Interviewer: What is the target?

Designer: An AIG2 family protein from Thioalkalivibrio. Every structure and outcome here is a computed prediction, unchecked by experiment.

Interviewer: Here are the sequences.

Target: MSLLRYLAYGSNLHPERLRRRVPSAELQDRVCLPGWRLTFHKRGYDGSGKGHMVATGLETDQVWCAVYTFPARERGPLDEAERGYGITDLILPDGSRAFTYLALPERIDPAALPYNWYRDLIATGARFLEVPEDYVRGIEAHGCVPDPDPARAELNRRLLEDLGACRT

Starting minibinder: MSKEEYQERLSKAENDLARRILKAEKETGGKISKEEVRRIYLEAYEAHGVERDPEAARRMIDRLSQDEKALYGLFPAP

In silico complex, binder last:
């Protein structure tokens, strides 16, 4: 069975988050994509901003990512969870290829703000990967809003605790 | 049904599942069984017009630990 290479830059930066959807996922590396910028401009179906990244070409811009491998047969649940994203292949700095999820054009909304727990999932994954502290602090400083759905907020708070999120 | 409509129904079903799991947890004092989780899962999706294969759902839930924390993997976040 073939293995897929997957580049994550959002809530799947933490391998334990990803493995709940893709049990055989294995973290292979972390990689910095220079000239890319992380945004929260993908409008989710819950009304909040979800992760997206944009090629800016600016040398001061970067996105820290995780590279995973997993069996192709386990792709279905991941695709279903990535609603409103299209699949794109990227060539990484080492010349290898991986697929990623980028926002469909019709879901891009620059006014969108993440729920606090969603922003914190990305920050927690970035800390797990031990990316530069300034990158993590940039995520933690991003504007966010409380989730108006108490059940969703509580379950994601518990997920963050399981992943070892810092109390801040 | 369009792809967009289906994705909206999926999101609503998942939010409804979250509410139902927390309600069942409160009513049982935190002692919800995998059998009850499977039933709640299927009911939440059906309520929003999203059919699920009961055997696929059984396999998915059986692979998760019994503790509540494993169930969070059922909720989407990109």
């Amino acid at each position: 069975m073939s293995l897929l290479r997957y580049l994550a830059y959002g809530s799947n930066l933490h391998p334990e988050r990803l493995r709940r959807r893709v049990p055989s996922a294995e973290l292979q590396d972390r990689v910095c994509l220079p000239g890319w910028r992380l945004t929260f401009h993908k409008r989710g179906y819950d009304g909040s901003g979800k992760g997206h990244m944009v090629a800016t070409g600016l040398e001061t811009d970067q996105v820290w990512c995780a590279v995973y491998t997993f069996p192709a047969r386990e792709r279905g649940p991941l695709d279903e969870a990535e609603r409103g994203y299209g699949i794109t292949d990227l060539i990484l700095p080492d010349g290898s290829r991986a697929f990623t999820y980028l926002a469909l054009p019709e879901r891009i909304d620059p006014a969108a703000l993440p729920y606090n727990w969603y922003r914190d999932l990305i920050a927690t994954g970035a800390r797990f990967l031990e990316v530069p502290e300034d990158y993590v602090r940039g995520i933690e400083a991003h504007g966010c809003v409380p989730d108006p759905d108490p059940a969703r907020a509580e379950l994601n708070r518990r997920l963050l605790e399981d992943l070892g999120a810092c109390r801040t | 049904m369009s792809k967009e409509e289906y994705q909206e129904r999926l999101s609503k079903a998942e939010n409804d599942l979250a509410r139902r799991i927390l309600k069942a947890e409160k009513e049982t004092g935190g002692k919800i069984s995998k059998e009850e989780v499977r039933r709640i899962y299927l009911e939440a999706y059906e309520a929003h017009g999203v059919e699920r294969d009961p055997e696929a759902a059984r396999r998915m839930i059986d692979r998760l630990s019994q503790d509540e924390k494993a169930l969070y993997g059922l909720f989407p976040a990109p």

Where is the site?

Designer: It spans the target's loops bearing Tyr45 and Arg83, a helix with Arg20 and Arg21, and another running through Leu155 and Arg158. Each trial changes the best binder so far, which we call the reference.

Interviewer: With E8P and K69N, does binding go down?

Designer: Yes, sharply, in the prediction. Binder Glu8 rests on target Tyr45, and binder Lys69 forms a salt bridge with target Asp162. The variant has no reliable pose. Proline may disrupt the first helix and asparagine lacks the charge, so either could be responsible.

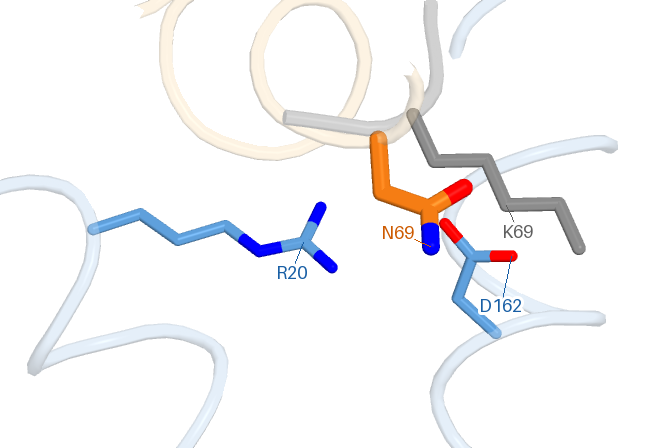
K69N near target Arg20 and Asp162, with the old side chain gray, the new one orange and target residues blue. Only one of the repeated predictions is pictured each time, with dashes for its possible hydrogen bonds; the discussion ignores those that don't recur across predictions.

Interviewer: Does F75W do anything to binding?

Designer: Yes, it is predicted to strengthen it, and it joins the reference. In the binder's tail, Trp75 lies against target Leu155 as Phe75 did, but loses a backbone hydrogen bond to target Arg21. The larger ring may cover the leucine better, though the contacts alone don't explain the gain.

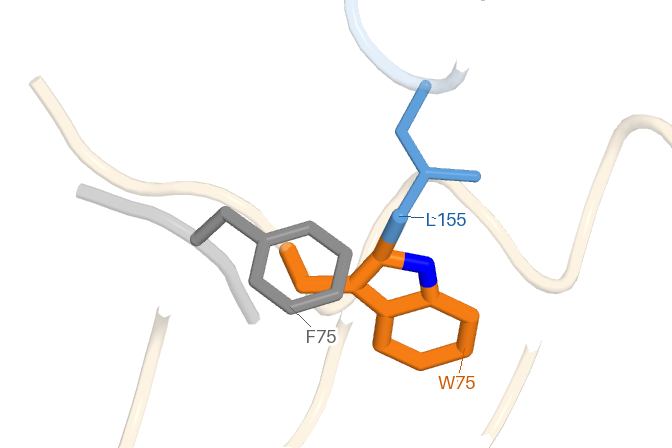
F75W beside target Leu155.

Interviewer: How do R19K and L22W compare with the reference?

Designer: They probably underperform it badly. On the binder's first helix, Arg19 pairs with target Asp149, while Leu22 nestles against target Ala151, Glu154 and Leu155. No dependable placement emerges. Lysine may fall short, or tryptophan may crowd that patch.

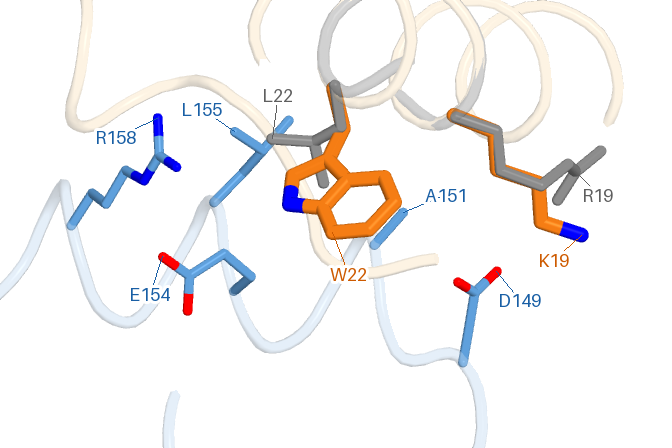
R19K and L22W near target Asp149, Ala151, Glu154 and Leu155.

Interviewer: Does binding drop after R63W and W75I?

Designer: Yes, a steep drop is predicted. Arg63, on the binder's third helix, leans on target Pro23, and binder Trp75 covers target Leu155. The variant's position is uncertain. Isoleucine may offer too little surface, but the bulky Trp63 is also a suspect.

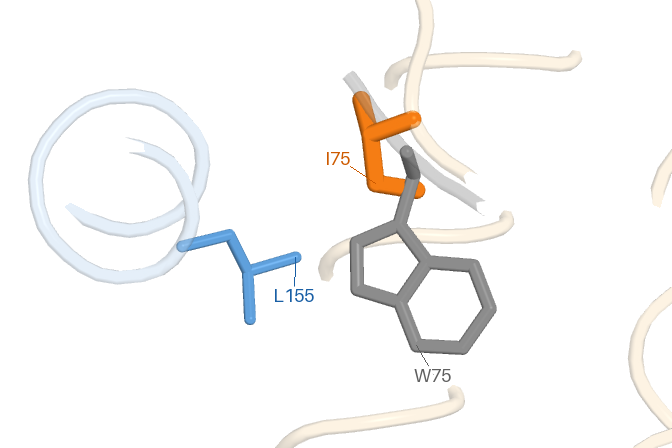
W75I beside target Leu155.

Interviewer: Does S11Q have any effect?

Designer: Yes, it greatly weakens predicted binding. Binder Ser11, on the first helix, only grazes target Tyr45, Asp46 and Arg83. With glutamine the complex is no longer convincing, and those faint contacts don't tell us why.

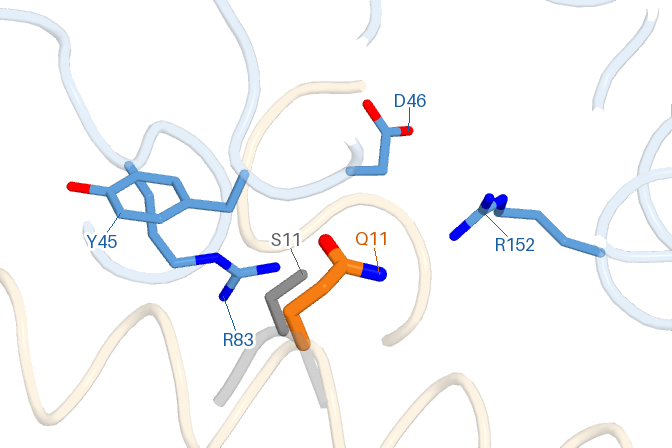
S11Q near target Tyr45, Asp46 and Arg83.

Interviewer: Weigh L22E and Y72D against the reference.

Designer: They probably fall far below it, with no trustworthy pose. Binder Leu22 and Tyr72, from the first and fourth helices, both press on target Leu155, and Tyr72 also meets target Arg158 and Leu159. Acids plausibly suit this greasy surface poorly, since burying a charge is costly.

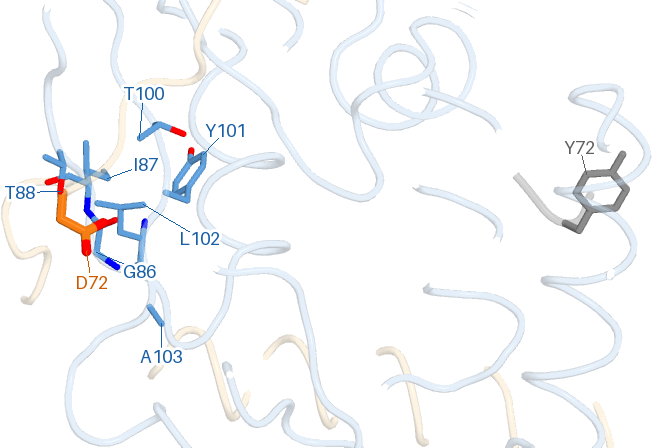
Y72D with target residues including Ile87, Tyr101 and Leu102.

Interviewer: Do R19K and R63E lower binding?

Designer: Yes, heavily, as modelled. Binder Arg19 bridges to target Asp149 and binder Arg63 touches target Pro23, whereas the variant finds no clear placement. Both trials with Lys19 fare badly, but neither isolates it.

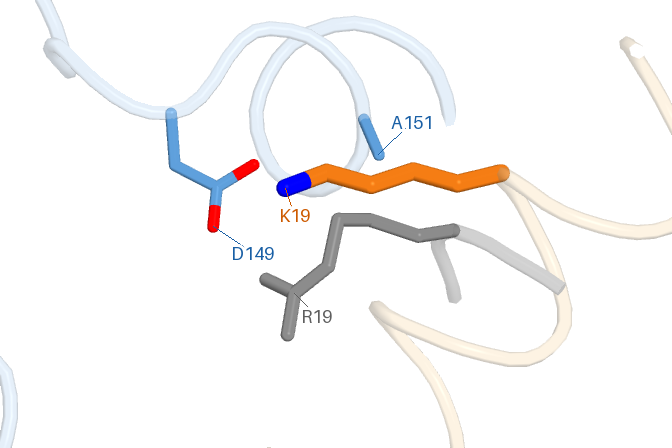
R19K near target Asp149 and Ala151.

Interviewer: Do L10Y and E68D make a difference?

Designer: Yes, predicted binding is much weaker, and the pose is uncertain. Binder Leu10 fits against target Glu80 and Arg83, while binder Glu68, on the fourth helix, has no lasting partner. Tyrosine may be too bulky, although aspartate could also destabilize its helix.

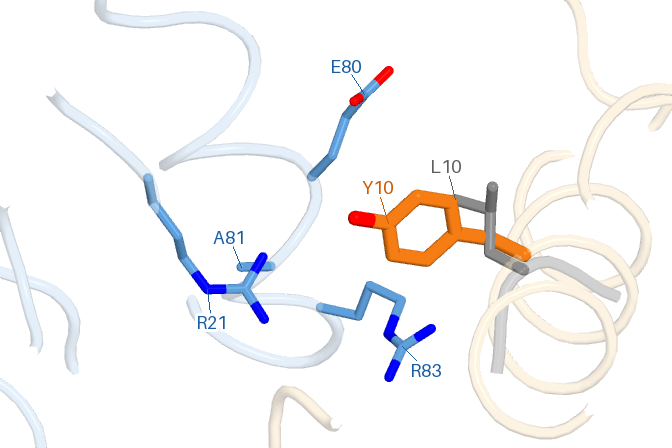
L10Y near target Glu80, Ala81 and Arg83.

Interviewer: How do A18I and E25R measure up?

Designer: They probably trail the reference by a wide margin. Binder Ala18 skims target Ala151 and Leu155, and binder Glu25 pairs with target Arg158. No firm pose remains. Isoleucine may lack room, and the new arginine could repel Arg158.

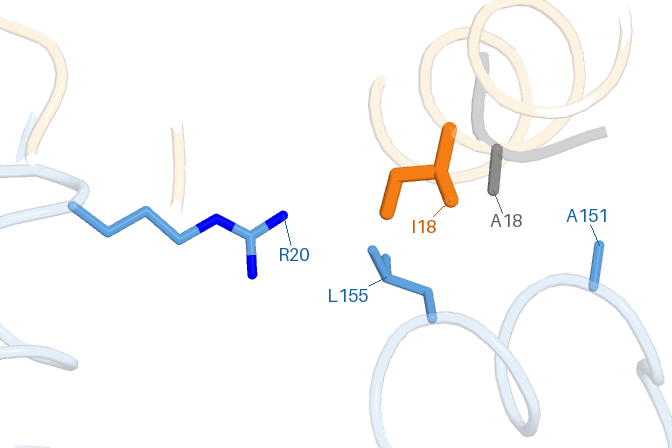
A18I near target Ala151 and Leu155.

Interviewer: Does binding fall with E4L?

Designer: Yes, the predicted fall is large. Early in the first helix, binder Glu4 hydrogen-bonds to target Tyr45 and forms a salt bridge with target Arg107. Leucine can do neither, which likely explains why the variant has no credible pose.

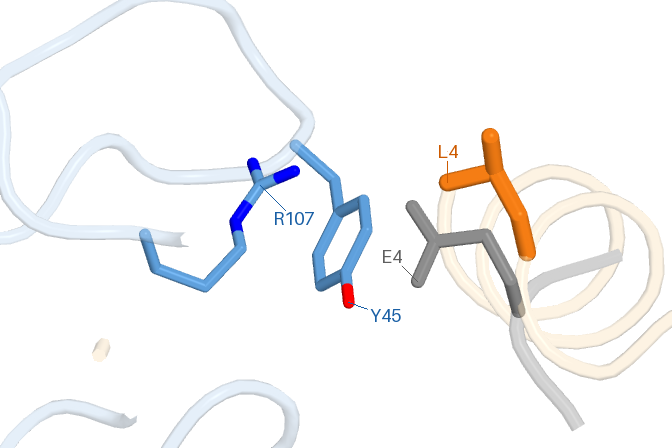
E4L near target Tyr45 and Arg107.

Interviewer: Do Q7Y and A77G affect binding?

Designer: Yes, they strengthen it in the prediction, and both are kept. Binder Tyr7 gives up glutamine's hydrogen bond to target Tyr45 but still lies against it and target Arg83. In the binder's tail, Ala77 only brushed target Arg17, and now the backbones of Gly77 and Pro76 hydrogen-bond to it. Aromatic packing or a more flexible tail could account for the gain.

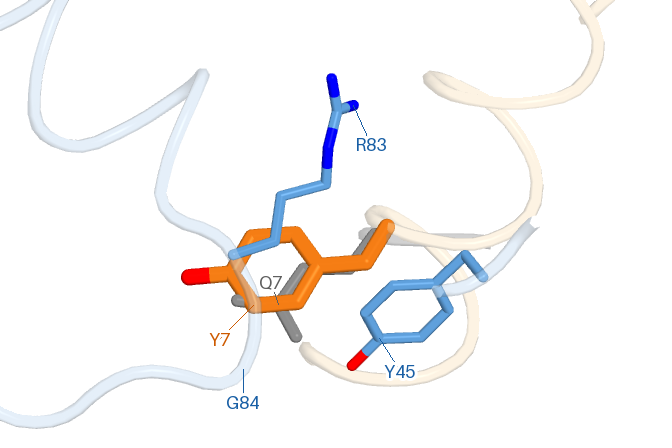
Q7Y near target Tyr45, Arg83 and Gly84.

Interviewer: Assess L10F and E25N against the reference.

Designer: They probably do far worse. Binder Phe10 keeps leucine's contacts with target Glu80 and Arg83, but binder Asn25 hardly reaches target Arg158. The lost salt bridge is the visible suspect, though the ring's bulk may contribute.

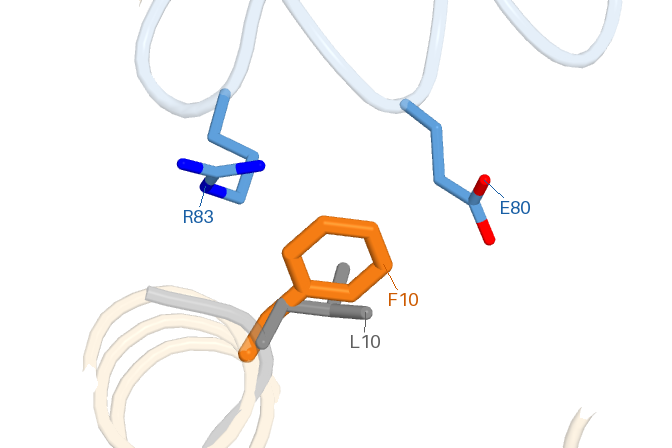
L10F beside target Glu80 and Arg83.

Interviewer: Does binding decline with S11Q and P78V?

Designer: No, it is predicted to rise, and both are carried forward. Where serine made glancing contact, binder Gln11 packs against target Tyr45 and Asp46 and hydrogen-bonds to target Arg83. The binder's last residue shifts from brushing target Ser11, Glu82 and their neighbors to brushing target Asn156. Since S11Q alone fared badly earlier, its value seems to depend on Val78 or the intervening changes.

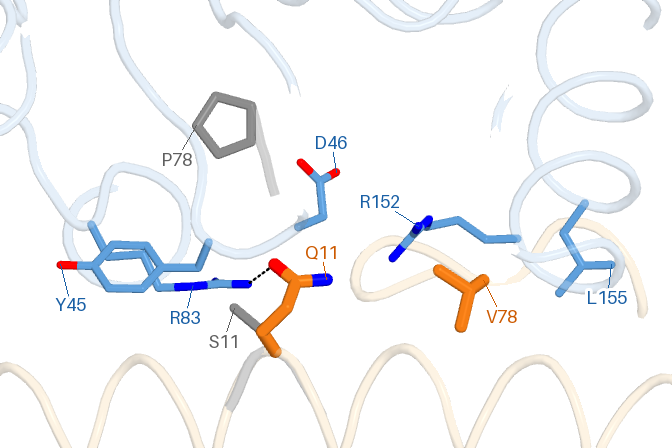
S11Q and P78V with target Tyr45, Asp46, Arg83, Arg152 and Leu155.

Interviewer: Do Y7I and R19Q alter anything?

Designer: Yes, computed binding weakens greatly, leaving no settled pose. Binder Tyr7 lies against target Tyr45 and Arg83, and binder Arg19 pairs with target Asp149. The variant gives up both a flat ring and a charge, and either loss could matter.

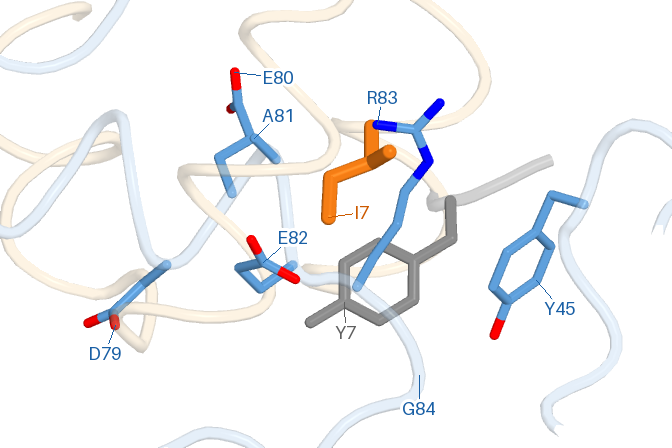
Y7I near target Tyr45 and Arg83.

Interviewer: Where do L22Y and R63L stand against the reference?

Designer: Probably far behind, with placement in doubt. Binder Leu22 sits against target Ala151, Glu154 and Leu155, while binder Arg63 now only skims the target near Pro23. Like tryptophan and glutamate, tyrosine may fit position 22 poorly, though none is tried alone.

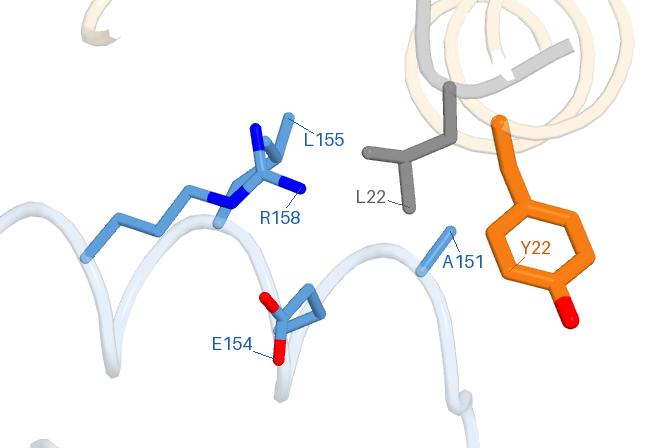
L22Y near target Ala151, Glu154 and Leu155.

Interviewer: Is binding reduced after N15D and R58E?

Designer: No, predicted binding goes up, and both enter the reference. Binder Asn15's hydrogen bond to target Arg152 becomes a salt bridge from Asp15, despite the like charge of target Asp149 nearby. Binder position 58 has no steady contact either way, while binder Asp67 gains a salt bridge to target Arg20. A better charge match with this arginine-rich site may explain it, but neither change is isolated.

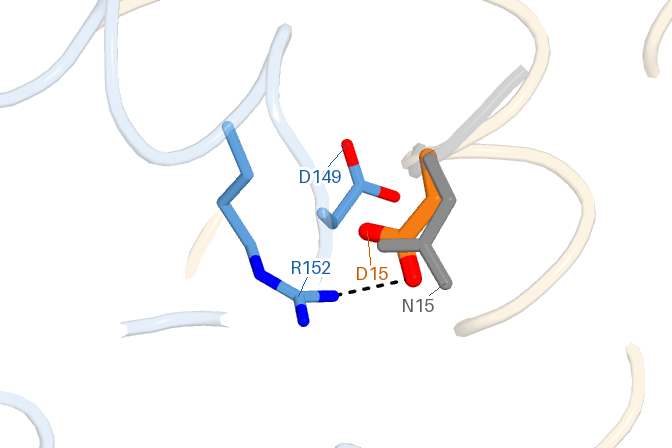
N15D near target Asp149 and Arg152.

Interviewer: Does E4D do anything to binding?

Designer: Not really, it is predicted to be neutral, so Glu4 stays. Binder Asp4 keeps the hydrogen bond to target Tyr45 and the salt bridge with target Arg107. Taken with E4L, this suggests the acid group matters more than its reach.

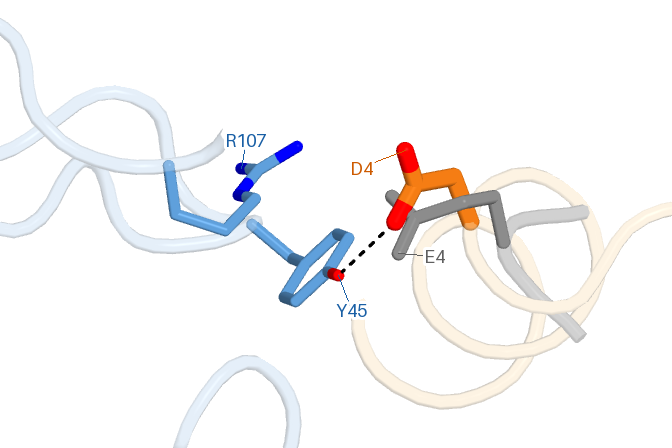
E4D near target Tyr45 and Arg107.

Interviewer: Which design is best overall?

Designer: The one carrying Q7Y, S11Q, N15D, R58E, F75W, A77G and P78V. It is predicted to bind far better than the start, with a confidently modelled interface.

Its sequence is: MSKEEYYERLQKAEDDLARRILKAEKETGGKISKEEVRRIYLEAYEAHGVERDPEAAERMIDRLSQDEKALYGLWPGV

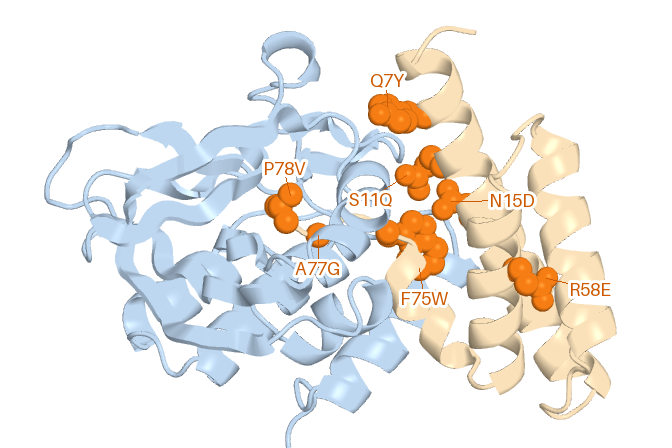
The whole final complex, with the target pale blue, the binder pale orange and side chains that differ from the start as orange spheres.

Interviewer: So what does this target want from a binder?

Designer: The predictions favor acids facing its arginines: binder position 4 for Arg107, 14 for Arg83, 15 for Arg152, 25 for Arg158 and 67 for Arg20. Around target Tyr45 and Arg83, they favor binder Tyr7 and Leu10, with Gln11 in the right context. Target Leu155 suits a hydrophobic cover of binder Leu22, Tyr72 and Trp75. In the final model, the binder's Gly77 and Val78 also make backbone hydrogen bonds to the target loop from Tyr9 to the start of the helix at Ser11.

The clearest thing to avoid is a hydrophobic replacement for the acid at binder position 4. Rings at 10 or 22, acids on the Leu155 patch, and replacing Arg19 or Glu25 also look risky, though that evidence comes only from paired changes.